The binder covers the surface around the active-site cysteines of bacterial thioredoxin: a tryptophan-bearing loop, the start of a helix and the loops beside them.

Target sequence: MAVLTVTDAEFKKELEGNKKVVVKYYADWCGSCRLFSPKYKRVSNEDELQDVVFLEVDAEKNPEARKAAGVDNLPFLAAFKDGELVEGSAGSKEEYLRSLIAKLN

Starting design, a 93-residue minibinder: GPLILDEDELAELVEELLAYAADELDEADQEFFRSQARKYGLGMSENQIQKLAYAMMVAKRKGRSPEDALRDLIAAHKKGPASFEAAFYRYLQ

Predicted starting complex, target first:
Amino acid sequence: MAVLTVTDAEFKKELEGNKKVVVKYYADWCGSCRLFSPKYKRVSNEDELQDVVFLEVDAEKNPEARKAAGVDNLPFLAAFKDGELVEGSAGSKEEYLRSLIAKLN
Amino acid sequence: GPLILDEDELAELVEELLAYAADELDEADQEFFRSQARKYGLGMSENQIQKLAYAMMVAKRKGRSPEDALRDLIAAHKKGPASFEAAFYRYLQ
């Protein structure tokens, strides 16, 4: 499934409409965010994960989405189940992303 | 403790960062900025290092002085995190 780049309004809709949501937060100044993006995209395309919606959000331009996960440092990853935050933390490791996804089961 | 960076050290740091100019930031650019921040004892977080490099690049693209951007942000960092953040977002405007 393609990664969806969303605004605050779209972020709210995705959380309301989907049981399993993962979010990557980024900003233009964040070079490590750019390095992580290919890994995030590859994971989002795995056949076994197509019941998960993968979002990306510009943390500088979308304060409500930023606040929803308590974003402190970038890159930041968060998992939401049934619209509720399960866990979020700064990090850019694929294994952490997979651990968040596992918590959605 | 507070960072101590005399004028000669600051000038050397700024010159080295300016010489490492790139049109687009990547991990190698950030690693160099990280290594220099460590060498001169700046005590910057990873995101502050990224913001410092980005501010230099934005200054170059807007026809502003990259040297002034670096000096202003390093000076603001010495005053504390809130001062650094305020200086950074002024350079994004």

All structures and outcomes here are computed predictions, not experimental measurements.

At the start, binder helix 3 lays N47, Q50, K51 and Y54 against the target, with further contacts from helices 2 and 5. Each mutant is made from, and compared with, the current lead, which is initially the starting design. Substitutions are always in the binder.

## Mutant 1

Is the mutant with D26W and N47L predicted to gain or lose affinity? It is predicted to lose a great deal, and no reliable pose emerges. In the current lead, N47 rests against target W29 and N73 and hydrogen-bonds to the backbone of target L74, while loop residue D26 makes no lasting contact. Leucine cannot form that bond, a plausible cause, though either substitution could be responsible.

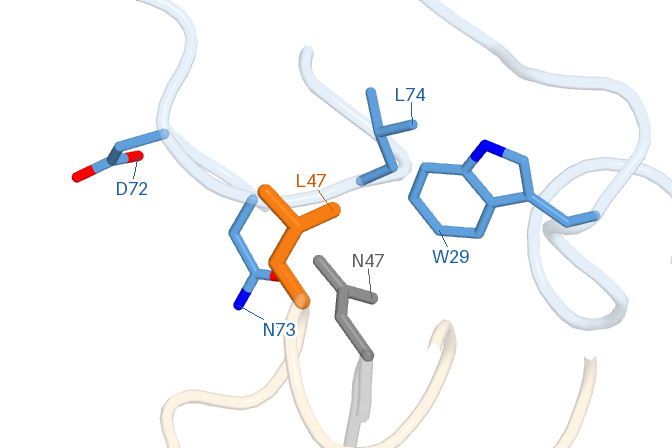
N47L, with the old side chain in gray, the new one in orange and target W29, D72, N73 and L74 in blue. In every panel, a dashed line is a polar contact in that particular model; the discussion ignores those that don't recur across predictions.

## Mutant 2

Does pairing N47L with K51M hurt predicted binding? Yes, severely, and the binder's placement becomes uncertain. Leucine again removes the amide that bonds to target L74, while methionine replaces a lysine lying against target W29. Suspicion of N47L grows, but it has not been tested alone.

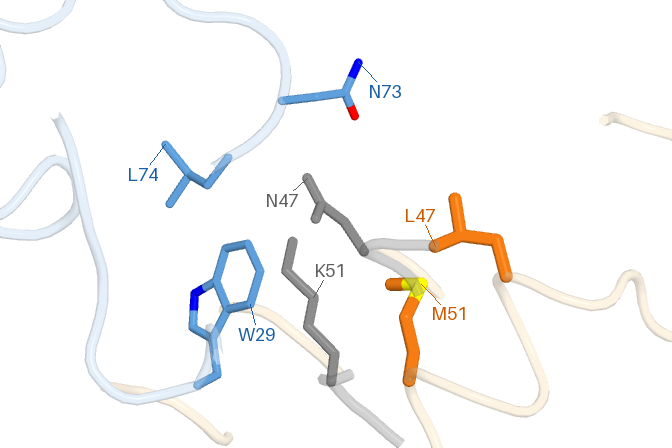
N47L and K51M, overlaid on the current lead's pose, with target W29, N73 and L74.

## Mutant 3

How does Q50N fare against the current lead? It fares far worse in the prediction, with no dependable pose. Binder Q50 touches target W29 and hydrogen-bonds to target S32. Asparagine keeps the amide but is one methylene shorter, which suggests that reach matters here.

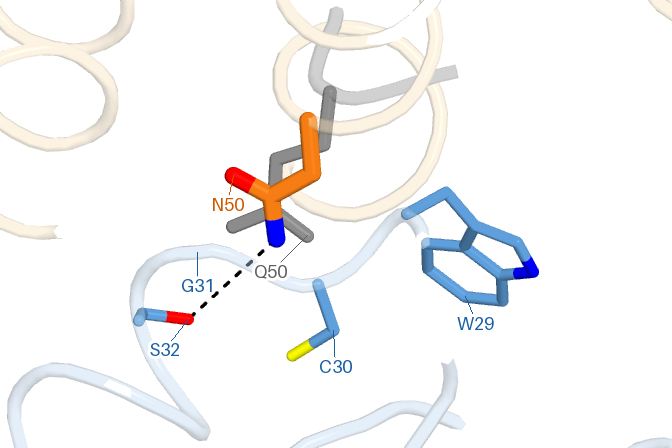
Q50N beside target W29, C30, G31 and S32.

## Mutant 4

Is L18A together with Q50N an improvement? No, it is predicted to be a large step backward, and no clear pose forms. Binder L18, in helix 1, has no regular contact with the target. Shortening Q50 is already enough for such a loss, so the effect of L18A cannot be separated out.

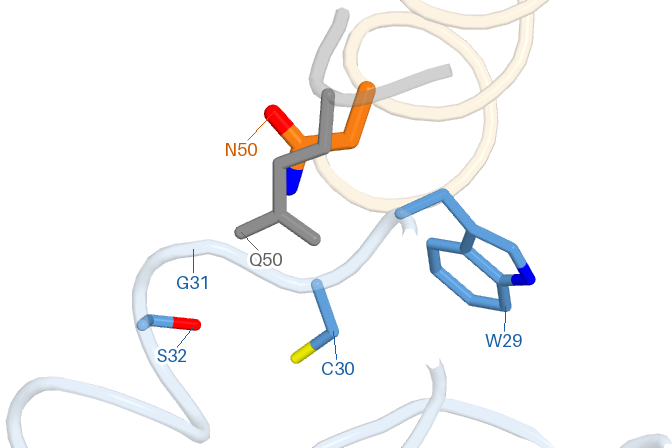
The Q50N site of this mutant, with target W29, C30, G31 and S32.

## Mutant 5

Would D26Q loosen the binder's grip? Yes, it is expected to weaken binding, and the pose becomes unreliable. D26 sits in a binder loop without steadily touching the target, so contacts do not explain the loss. Aspartate may help stabilize the start of helix 2.

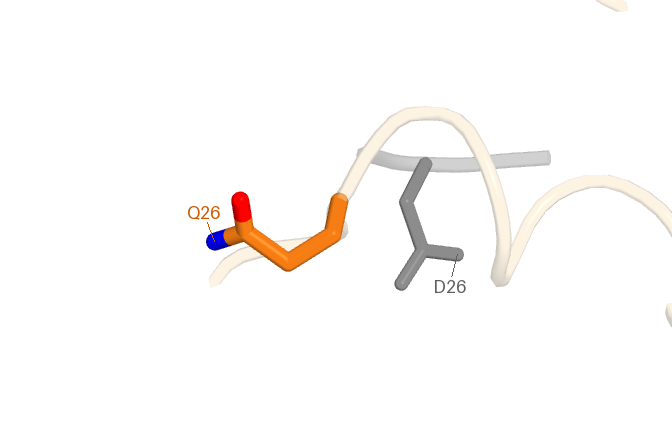
D26Q, with no target residue near enough to draw.

## Mutant 6

Does D29E gain or lose predicted affinity? Neither, so the current lead stays. The position, in binder helix 2, has no persistent target contact with either acid. The pose does shift: binder Y20 meets target R34 and binder Q50 bonds to the backbone of target G31 and S32, while binder E27 leaves target L35. New contacts need not mean a better design.

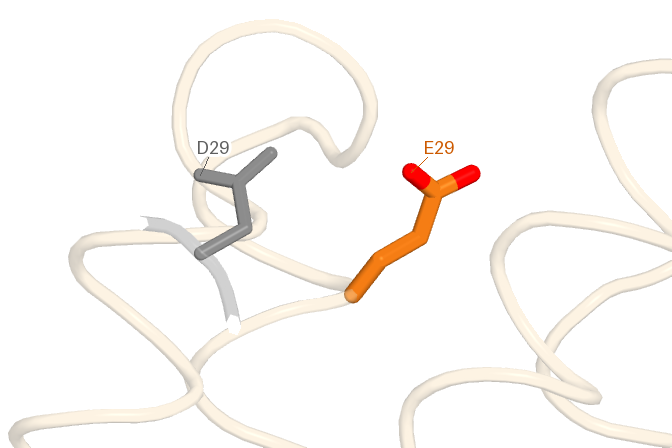
D29E, with the old binder overlaid on the new pose and no target residue close enough to show.

## Mutant 7

Does K51D hurt binding? Yes, predicted binding falls sharply, leaving no trustworthy pose. Binder K51 lies against target W29, where its long carbon chain and positive charge may both suit the aromatic ring. Aspartate offers neither.

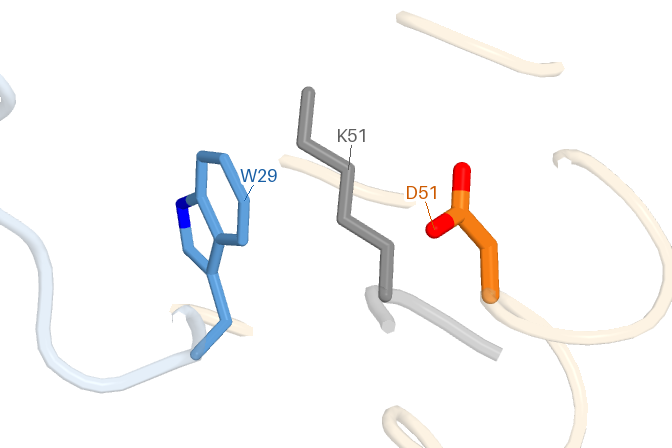
K51D and target W29, shown in the current lead's pose.

## Mutant 8

How does the mutant with N47W and Y89K fare? It is predicted to fare worse, and its position on the target is unresolved. Tryptophan puts a bulky ring where N47 bonds to the target L74 backbone. Lysine replaces a helix 5 tyrosine that touches and hydrogen-bonds to target E60. It could attract that acid, but the pair brings no net benefit, and their separate effects are unknown.

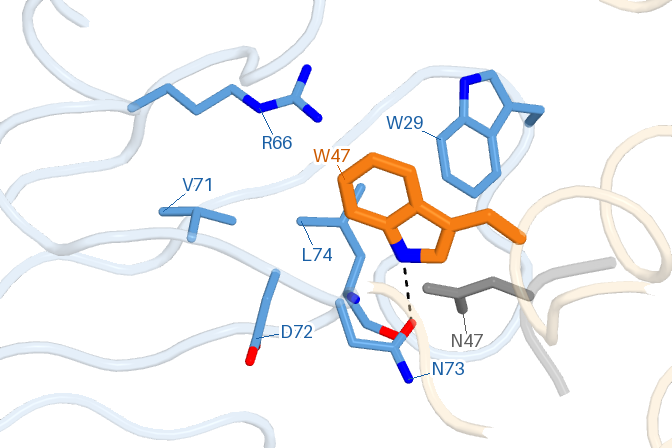
N47W among target W29, R66, V71, D72, N73 and L74.

## Mutant 9

Is Q50W an improvement over the current lead? No, it is a major step backward in the prediction, with no convincing pose. Tryptophan probably cannot fit beside target W29 while reproducing glutamine's bond to target S32. With a shorter and a bulkier residue both losing, the site seems to need a particular length and shape.

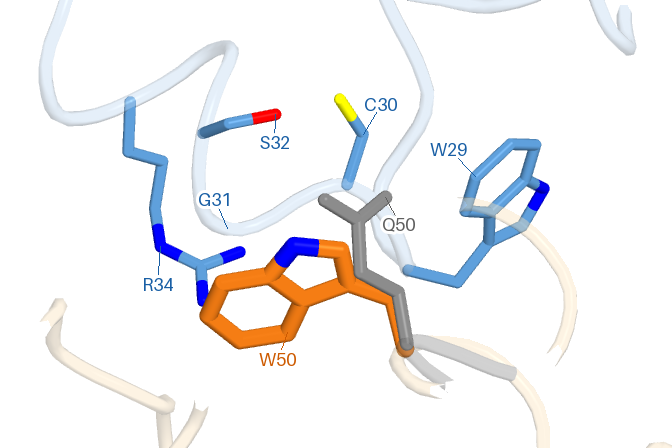
Q50W overlaid on the current lead's pose, with target W29, C30, G31, S32 and R34.

## Mutant 10

Would Q50N with Y89W hurt the binder's hold? Yes, modelled binding is much weaker and the pose is uncertain. Y89W removes the hydroxyl available to target E60, but Q50N alone already causes a large loss. The larger ring evidently does not rescue it.

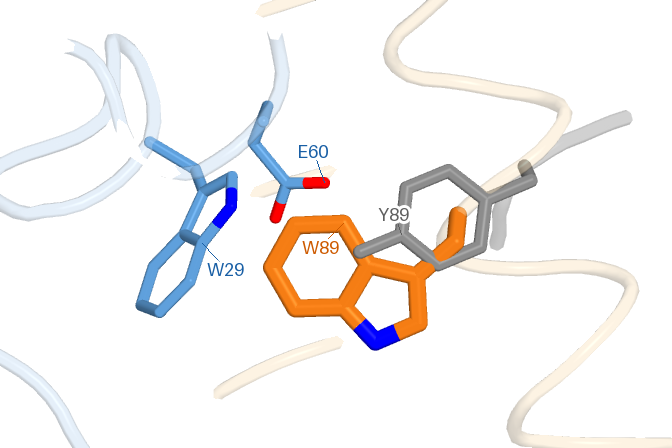
Y89W near target W29 and E60, shown in the current lead's pose.

## Mutant 11

Is K51E expected to gain or lose affinity? It is expected to lose heavily, and the binder cannot be placed reliably. Glutamate is longer than aspartate, yet it too fails to replace lysine against target W29. Both acids reverse the charge and offer less hydrocarbon, and either feature may matter.

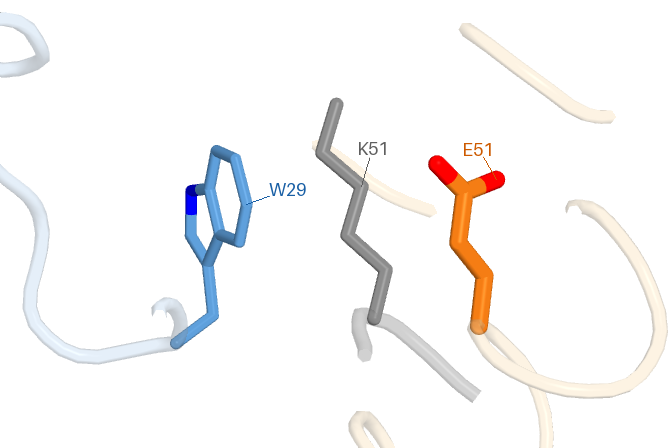
K51E beside target W29, overlaid on the current lead's pose.

## Mutant 12

Does F88Y hurt predicted binding? Yes, greatly, and no firm pose remains. F88, in binder helix 5, rests on target W29. Tyrosine adds only a hydroxyl, which may be awkward to accommodate in this nonpolar contact.

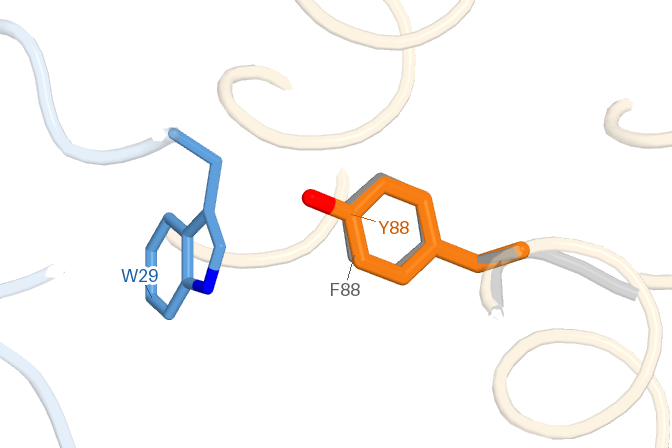
F88Y and target W29, shown in the current lead's pose.

## Mutant 13

How does E46M fare against the target? It is predicted to fare far better and becomes the current lead. E46, in binder helix 3, has no stable target contact, whereas methionine grazes target N73, L74 and P75. Removing a charge beside this partly nonpolar loop may matter more than such light contact.

The pose also shifts. The backbone of binder G1 bonds to target D72, binder L3 settles against target N73, and binder E16 bonds to target S32. Binder E27 and Y89 lose their packing against target L35 and E60, respectively. This repositioning may contribute to the gain.

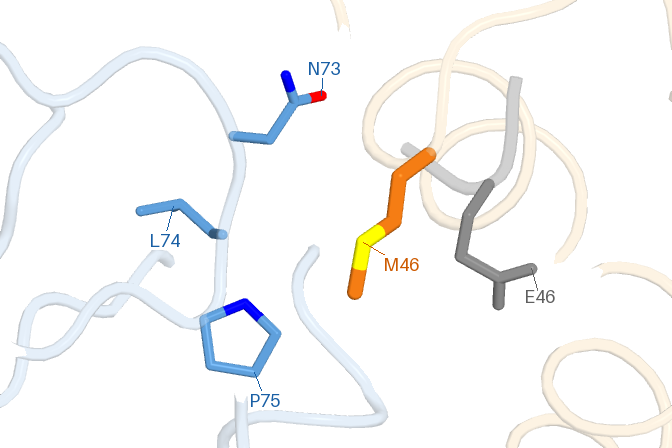
E46M beside target N73, L74 and P75.

## Mutant 14

Is E12D with F88Y an improvement on the current lead, which now carries M46? No, it is a predicted step backward. E12, in binder helix 1, forms a salt bridge with target K93 that the shorter aspartate loses. Y88 still lies against target W29. Binder M46 now packs against target N73, but binder G1 loses its bond to target D72. Both the broken salt bridge and the added hydroxyl are plausible causes.

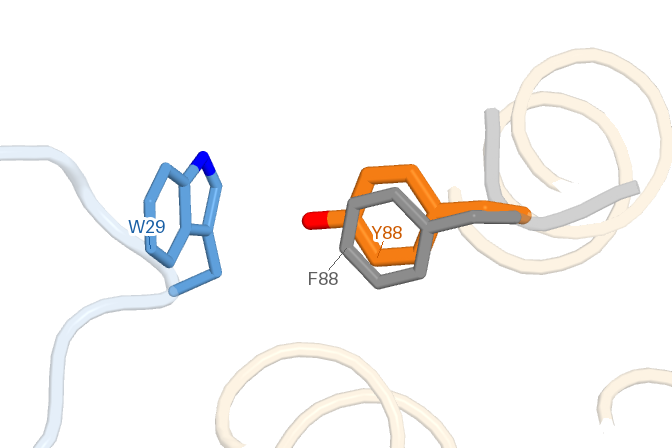
F88Y next to target W29.

## Mutant 15

Would Q50K with K51W weaken the binder's grip? Yes, predicted binding is far weaker, with no credible pose. In the current lead, Q50 nestles against target W29 and C30, bonding to the side chain of target S32 and the backbone of target S32 and L74. Lysine cannot both donate and accept hydrogen bonds as that amide does, and binder W51 may crowd target W29. Neither substitution is isolated here.

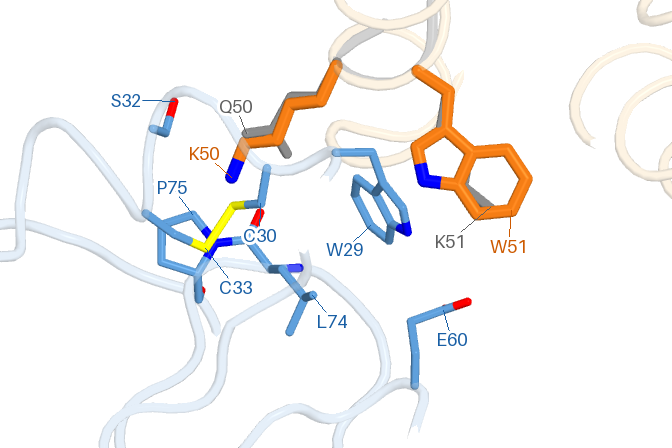
Q50K and K51W overlaid on the current lead's pose, with target residues including W29, C30, S32 and L74.

## Mutant 16

Does the mutant with M46L and L52A gain or lose affinity? It gains predicted affinity and becomes the current lead. Binder L46 brushes target N73 and L74 but no longer P75, and binder N47 stops packing against target N73. Position 52, also in helix 3, has no consistent target contact before or after. The contacts do not explain the gain, and neither substitution can take sole credit.

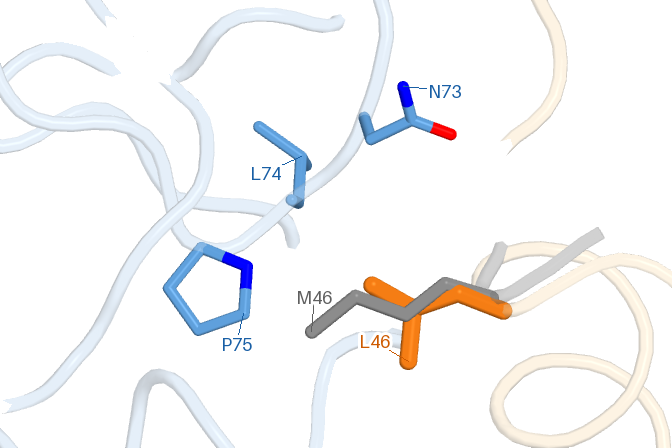
M46L beside target N73, L74 and P75.

## What this target wants

The best design carries E46L and L52A relative to the start. It is predicted to bind far better than the starting design, with a confidently modelled interface.

Final sequence: GPLILDEDELAELVEELLAYAADELDEADQEFFRSQARKYGLGMSLNQIQKAAYAMMVAKRKGRSPEDALRDLIAAHKKGPASFEAAFYRYLQ

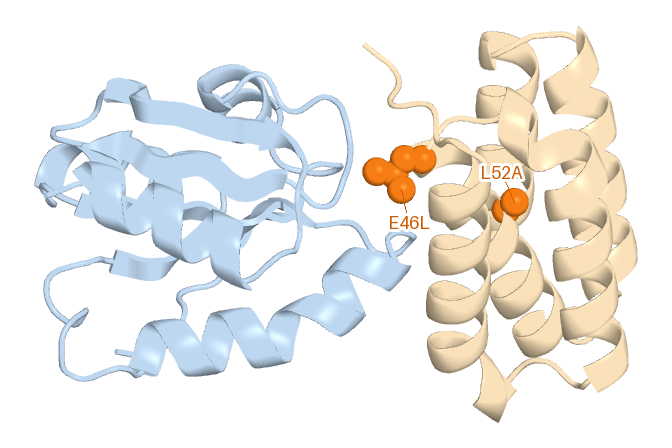
The final complex, with the target in pale blue, the binder in pale orange and the side chains changed from the start as orange spheres.

The predictions favor surrounding target W29 with binder N47, Q50, K51, Y54 and F88. Single substitutions give the clearest support for glutamine at 50, whose amide reaches target S32 and L74, for lysine at 51 and for phenylalanine at 88. Asparagine at 47, which bonds to the backbone of target D72 and L74, also looks worth keeping, though it is only changed in pairs. At 46, an uncharged, hydrophobic side chain is favored beside target N73 and L74.

Around this core, binder G1 and L3 meet the target loop at D72 and N73, helix 1 covers target G31, R34 and L35, and binder Y89 bonds to target E60. Their individual importance is untested.

The predictions argue against shortening or enlarging Q50, placing an acid at 51, adding a hydroxyl at 88 and, more tentatively, giving up the amide at 47. They also caution against assuming that a position without target contacts, such as binder D26, is free to change.